# An antibody Fv against the AMED_5909 family protein from Actinokineospora

The starting design is an antibody Fv that sits on a mostly helical surface of its target, an AMED_5909 family protein from Actinokineospora.

Target sequence, possibly a single domain: MKKVKEPRTLAEAHELLSPLCPGQDRPLAERLAFYRRSVQVYERIAEIDRAHHHEALYWVGRERAKAEEIEGRIRQQREVSGRVDSAG

Starting design: VH: QVKLVQSGAEVKKPGASVKVSCKASGYTFTSYAHAWVRQAPGQGLEWIGEINLRKGGANYAQKFQGRATMTADTSTSTVYMELSSLRSEDTAVYYCARSDFKFGPMDVWGQGTTVTVSS VL: DIQMTQSPSSLSASVGDRVTITCQASQDVHGDVNWYQQKPGKAPKLLIYYTNRLASGVPSRFSGSGSGTDYTFTISSLQPEDIATYYCQQYGSLPFTFGGGTKVEIK

The predicted pose of the binder on its target:
């Protein structure tokens, strides 16, 4: 079994995270937690896997953008619920 | 108005180099990645690489590693792609595109630059 | 490199027909798929990003779906101005790669 709990290379980070990526139909909170973890993993890889520094930074930015998009969807859902409840 | 304007057509001999420019306007240049994509006559699209000044680097497809060099000049909002050791197979239209790296898509494209490599 | 196998390579359909184009990635791309339209002599134009999100100003007759390795692009009611070549593109892994394209023509 080739599971890597503490990846030290970009390839190992991909091997850890890819099978854990939740589908788009999963709850927003579950998806957000994954992308936040993914950002942390790739941030560390950018620091220690120097041969892949720029590619790791690409992944950091990309996973962060996905987390931010999900945060926005959560806020939008709360605004719709608030509008229905007349809460201000 | 957001736009990308590329330099004019080039005709080159095998073994030469070409440098294509792409001038951005209408947006914060340093907030986006800029990619290069080419298309040989009658063929599909091929990603060459991208440069992201906020992240301090360029990523190239392995096929172009060592032959393609991307640079940028923030004072003129211009990206460049230089391709060396040209071959007839490099005959193509070369596009620059801005990529909202946070979201992945290439949402604004230049008009294309035709590069012809012939003896 | 992830290969994107796009099919069909060409099709002809009548105005008003539903058109479906598929792309299969050689490995899971986690929904990181865009679709572009290219008319002759023009640069590609982004239509769909992140599987199913409509780019700004794109008509709602264009849509996308899929997950994992299998992605679909649909034109619900083909219009004369939709004559073009359509490309899928994955951005789930570097380098980004495109499908081979689908040329759509009107009968």
């Amino acid at each position: 079994m080739k599971k890597v709990k503490e990846p030290r290379t970009l390839a190992e980070a991909h091997e850890l995270l890819s099978p854990l990526c939740p589908g788009q139909d999963r709850p927003l909170a579950e998806r957000l937690a994954f992308y936040r973890r993914s950002v942390q993993v790739y941030e560390r890889i950018a620091e220690i896997d120097r041969a892949h520094h720029h590619e790791a930074l690409y992944w950091v930015g990309r996973e962060r953008a996905k987390a931010e998009e999900i945060e926005g969807r959560i806020r939008q859902q709360r605004e719709v619920s608030g509008r229905v409840d007349s809460a201000g | 108005q957001v736009k990308l304007v590329q330099s004019g057509a080039e005709v080159k001999k095998p073994g030469a180099s070409v440098k294509v420019s792409c001038k951005a306007s209408g947006y914060t240049f340093t907030s986006y990645a800029h990619a290069w994509v080419r298309q040989a006559p009658g063929q599909g699209l091929e990603w060459i690489g991208e440069i992201n000044l906020r992240k301090g680097g360029a990523n190239y497809a392995q096929k172009f590693q060592g032959r393609a060099t991307m640079t940028a000049d923030t004072s003129t909002s211009t990206v460049y792609m230089e391709l060396s050791s040209l071959r007839s197979e490099d005959t193509a239209v070369y596009y620059c595109a801005r990529s909202d790296f946070k979201f992945g898509p290439m949402d604004v494209w230049g008009q294309g630059t035709t590069v012809t490599v012939s003896s | 490199d992830i290969q994107m196998t796009q099919s069909p390579s060409s099709l002809s359909a009548s105005v008003g027909d539903r058109v479906t184009i598929t792309c299969q990635a050689s490995q899971d791309v986690h929904g990181d798929v865009n679709w572009y339209q290219q008319k002759p002599g023009k640069a590609p134009k982004l239509l769909i990003y992140y599987t199913n999100r409509l780019a700004s100003g794109v008509p709602s007759r264009f849509s996308g779906s899929g997950s994992g390795t299998d992605y679909t692009f649909t034109i619900s009611s083909l219009q004369p101005e939709d004559i073009a070549t359509y490309y899928c593109q994955q951005y789930g892994s570097l380098p980004f790669t495109f499908g081979g394209g689908t040329k759509v023509e009107i009968k």

H: and L: mark heavy- and light-chain residues, and unprefixed residues belong to the target. Numbering is sequential along each chain, not by an antibody scheme.

The light chain reaches S18 and C21 with CDR-L1, Q24 and R31 with CDR-L2, and E55 and Y58 with CDR-L3. The heavy chain meets L57 through CDR-H2, and A65 and E68 through CDR-H3. Each mutant is built on and compared with the template, the best design so far. All structures are predicted, and all outcomes are computed from their interfaces rather than measured.

## CDR-L1 and the heavy-chain loops

L:H30L, in CDR-L1, is predicted to bind much more weakly. The histidine hydrogen-bonds to S18 and rests against S18 and C21. The mutant cannot be placed reliably, but leucine's side chain cannot form that bond, a likely cost.

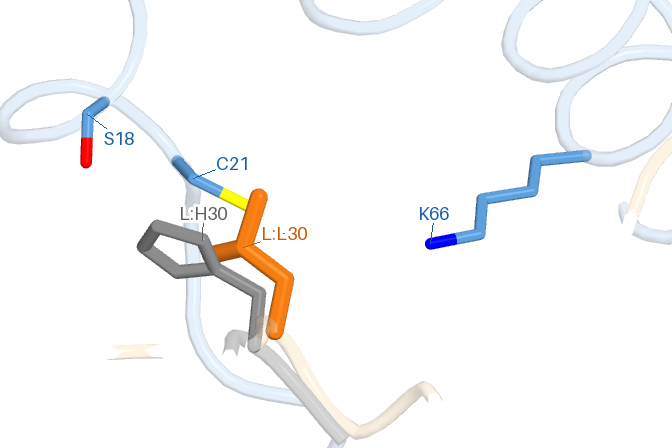
L:H30L overlaid on the template's pose, with the old side chain gray, the new one orange, and target S18, C21 and K66 blue. Here and below, any dashes link polar atoms that lie close in one sampled model; the text follows the consensus of the predictions, so the two can differ.

Pairing H:S31R in CDR-H1 with H:F101G in CDR-H3 is expected to hurt. H:S31 has no stable contact, and H:F101 only grazes R62, so the old contacts explain little. The new pose is uncertain; glycine may loosen the loop, or the added charge may be unwelcome.

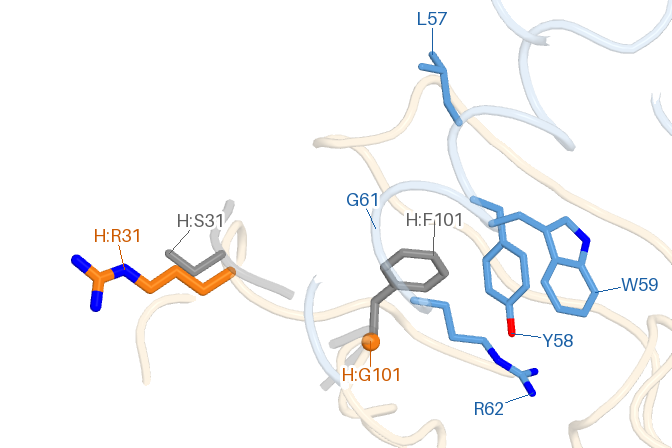
H:F101G and H:S31R, with target L57, Y58, W59, G61 and R62.

With H:K102Q, in CDR-H3, predicted affinity decreases. The lysine lies against A65 and forms a salt bridge with E68. Neutral glutamine gives up that charge pairing, a plausible cause, though its own contacts are unresolved.

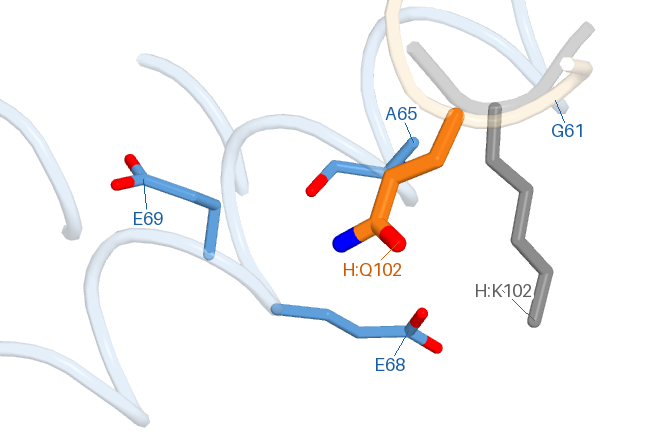
H:K102Q overlaid on the template's pose, with target G61, A65, E68 and E69.

The mutant combining H:K55L in CDR-H2 with L:H30S is predicted to bind more weakly. H:K55 touches L57 but sits near the positive R64, so leucine could relieve some repulsion. Serine, however, is probably too short to replace the histidine against S18 and C21. With no dependable pose, neither swap can be singled out.

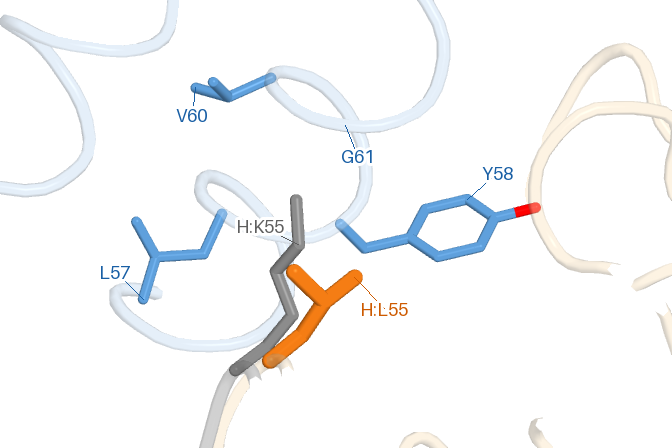
H:K55L, with target L57, Y58, V60 and G61.

## CDR-L2, CDR-L3 and the helix around Y58

L:R53H in CDR-L2 with L:S93M in CDR-L3 is predicted to be harmful. The arginine pairs with E69, despite the like charge of R73 nearby, while the serine just brushes W59 and R62. Losing the salt bridge or crowding in a methionine could be responsible, but the mutant's placement is unclear.

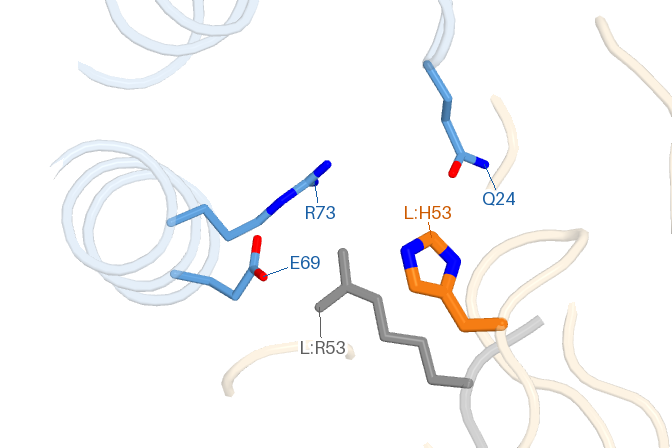
L:R53H, with target Q24, E69 and R73.

When H:N59D in CDR-H2 joins L:L94V in CDR-L3, predicted affinity decreases sharply. The asparagine skims H54, E55 and Y58, and the leucine leans on E55 and Y58. No trustworthy pose emerges. Aspartate may repel E55, and the shorter valine may fall short of the surface leucine covers.

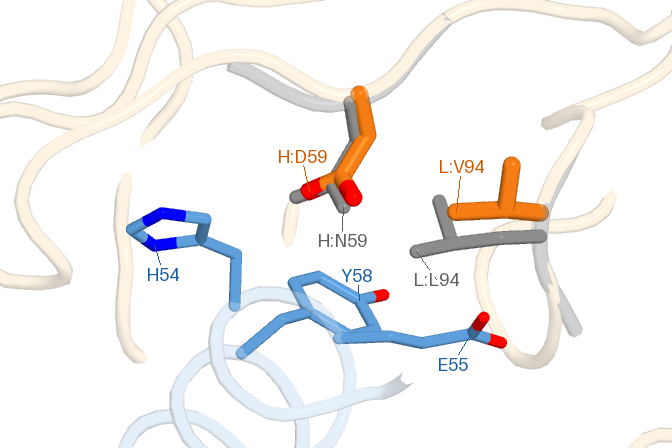
L:L94V and H:N59D overlaid on the template's pose, with target H54, E55 and Y58.

H:N52F and H:K55Y, both in CDR-H2, give a mutant predicted to bind much more tightly, and it becomes the template. Neither residue at H:52 holds a steady contact. H:Y55 keeps the contact with L57, adds G61 and removes the positive charge near R64. A flat ring plausibly suits the helix surface that a glycine leaves open, although the two swaps are not tested separately.

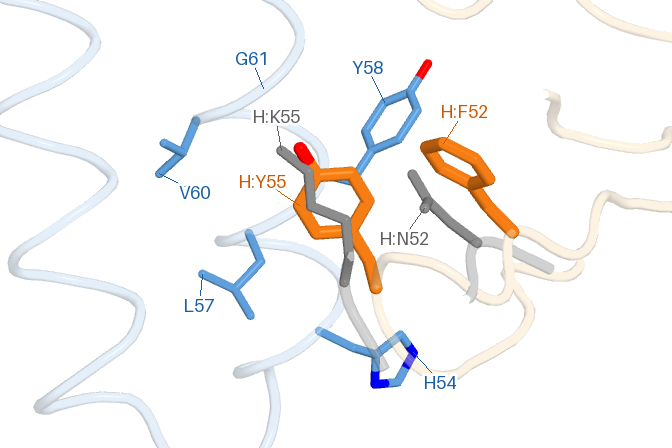
H:K55Y and H:N52F, with target H54, L57, Y58, V60 and G61.

The reversal H:Y55K, together with H:F101K, is expected to hurt badly. In this template H:Y55 covers L57 and G61, and H:F101 now lies against Y58, G61 and R62. The mutant has no well-defined pose. Trading both rings for lysines probably sacrifices packing while bringing positive charge toward R62 and R64.

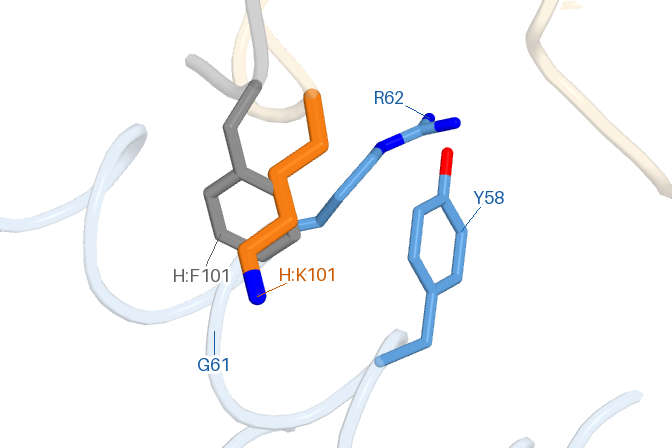
H:F101K overlaid on the template's pose, with target Y58, G61 and R62.

## The Q24 loop and neighboring helices

L:G31D, in CDR-L1, is predicted to be helpful and is carried forward. Glycine hardly reaches Q24, whereas aspartate packs against it and forms a hydrogen bond. Q24 also gains a backbone hydrogen bond with L:Y50 and loses its bond to L:T51. A short hydrogen-bond acceptor seems to suit this loop glutamine.

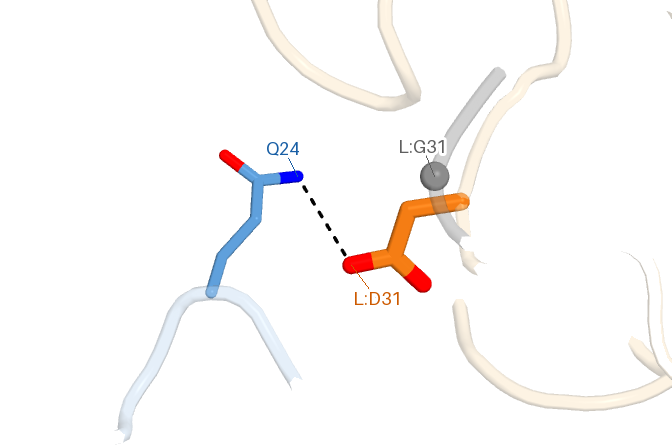
L:G31D, with target Q24.

With the CDR-L3 swaps L:G92K and L:L94Q, predicted affinity decreases. The lysine bonds to S18, where glycine only skirts W59 and R62, but glutamine gives up most of leucine's packing on E55 and Y58. Some contacts form elsewhere, while H:Y55 leaves G61 and L:D31 loses its bond to Q24. The losses appear to outweigh the gains.

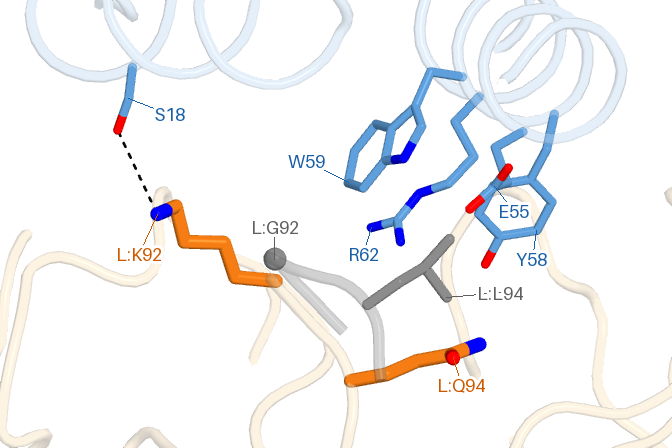
L:G92K and L:L94Q, with target S18, E55, Y58, W59 and R62.

H:F103Y, in CDR-H3, is predicted to be harmless but no real gain, so the template stays. The ring still rests on E69 and now also on K66, and the tyrosine hydrogen-bonds to E69. A backbone bond between H:G56 and target H54 disappears, which may offset the new contacts.

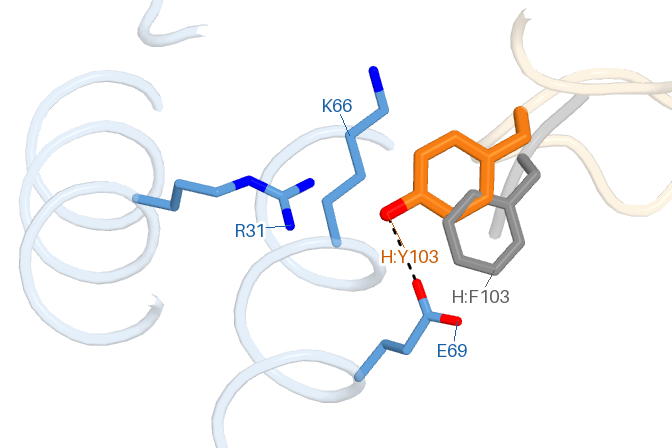
H:F103Y, with target R31, K66 and E69.

Combining H:Y55G with L:Y50W in CDR-L2 is predicted to be very harmful. Glycine abandons L57, G61 and a backbone bond with Y58, leaving faint contact with target H54. Tryptophan keeps the backbone bond to Q24 and settles against Y35, K66, E69 and I70, but lacks tyrosine's bond to R31. L:D31 also loses its bond to Q24. The new packing apparently cannot cover these losses.

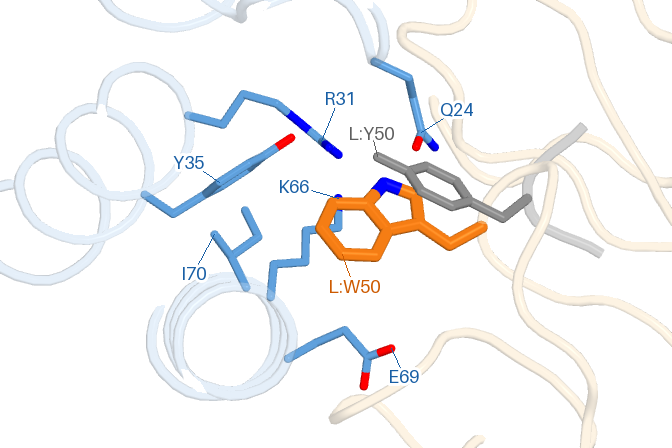
L:Y50W, with target Q24, R31, Y35, K66, E69 and I70.

The mutant carrying L:H30N and L:Y50T is predicted to bind far more weakly. Asparagine still bonds to S18 and touches C21, but loses histidine's packing on S18 and its bond to that residue's backbone. Threonine scarcely meets Q24 and misses R31, and the L:D31 bond to Q24 goes too. Both replacements may simply be too small.

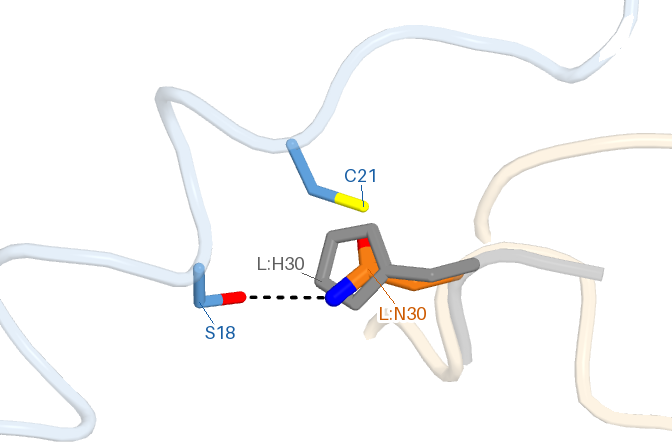
L:H30N, with target S18 and C21.

## The helical face around R62 and its flanks

When H:F103Y is paired with L:Y91S in CDR-L3, predicted affinity increases, and both swaps enter the template. H:Y103 again adds K66 packing and a bond to E69. L:S91 keeps the backbone bond to R62 without the ring's packing. Meanwhile H:K102 gains a backbone bond to R62 and contact with K66, and H:E50 bonds to Y58. Since H:F103Y alone is neutral, the serine seems to matter, by itself or in combination, perhaps by making room for CDR-H3.

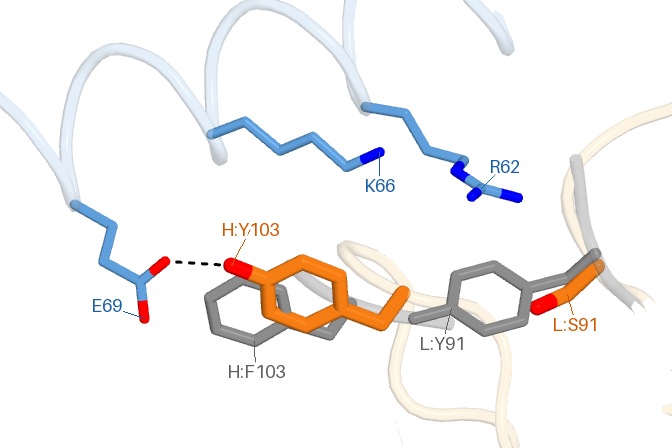
H:F103Y and L:Y91S, with target R62, K66 and E69.

L:L94Y is expected to hurt. Tyrosine touches E55, Y58 and W59 just as leucine does, so local contacts do not explain the result. Elsewhere, H:F52 and L:D31 gain contacts, while H:E50 loses its bond to Y58 and H:K102 its packing on E69. The larger ring may shift the fit.

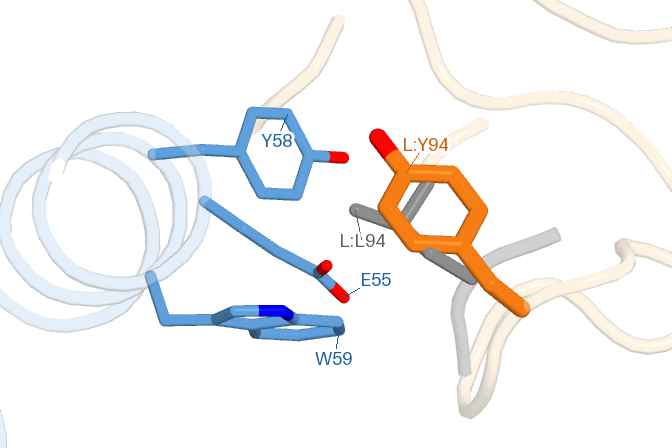
L:L94Y, with target E55, Y58 and W59.

L:Y50N is predicted to bind more weakly. Tyrosine lies against Q24, makes a backbone bond with it and hydrogen-bonds to R31, whereas asparagine only grazes Q24. Polarity without the ring's reach appears insufficient.

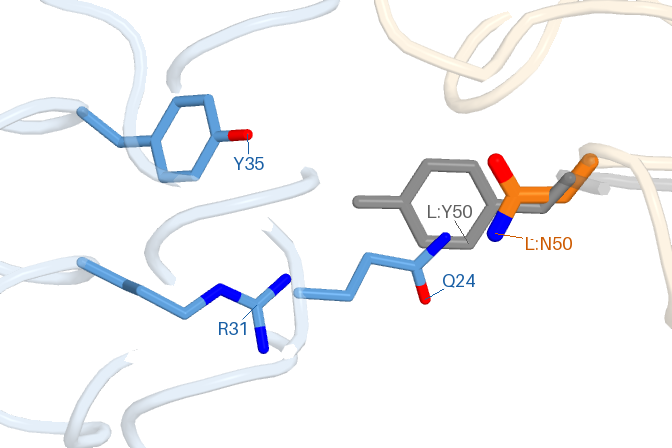
L:Y50N, with target Q24, R31 and Y35.

## The whole interface

The best design carries H:N52F, H:K55Y, H:F103Y, L:G31D and L:Y91S. It has a confidently modelled interface and is predicted to bind much more tightly than the start.

Final design: VH: QVKLVQSGAEVKKPGASVKVSCKASGYTFTSYAHAWVRQAPGQGLEWIGEIFLRYGGANYAQKFQGRATMTADTSTSTVYMELSSLRSEDTAVYYCARSDFKYGPMDVWGQGTTVTVSS VL: DIQMTQSPSSLSASVGDRVTITCQASQDVHDDVNWYQQKPGKAPKLLIYYTNRLASGVPSRFSGSGSGTDYTFTISSLQPEDIATYYCQQSGSLPFTFGGGTKVEIK

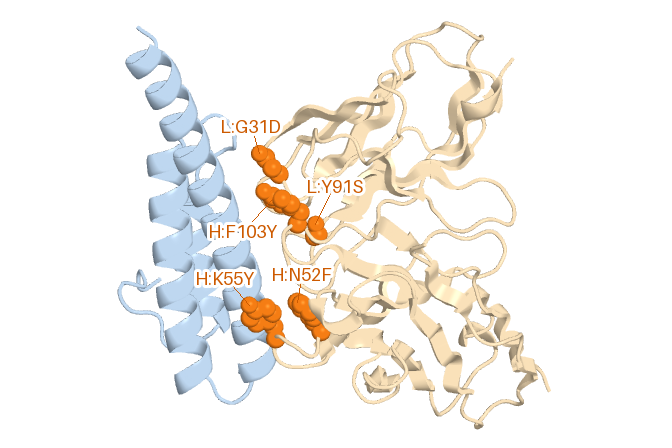
The final complex, with the target pale blue, the binder pale orange, and side chains that differ from the start as orange spheres.

Along the helix from E55 to R62, the predictions favor uncharged packing: aromatic rings at H:55 and H:101, and leucine at L:94. Tyrosine at H:55 is favored alongside phenylalanine at H:52, whose own share is unknown. A small serine at L:91 is favored alongside tyrosine at H:103.

Around S18, Q24 and R31, they favor hydrogen-bonding side chains with enough reach: histidine at L:30, aspartate at L:31 and tyrosine at L:50. Complementary charges complete the modelled interface, with L:D32 facing R62 and K66, and H:K102 and L:R53 facing E69.

The predictions argue against neutralizing H:K102, putting leucine at L:30, shortening L:Y50 or enlarging L:L94 to tyrosine. On the less direct evidence of paired swaps, they also disfavor lysine or glycine at H:55 and H:101, and shorter or polar side chains at L:94.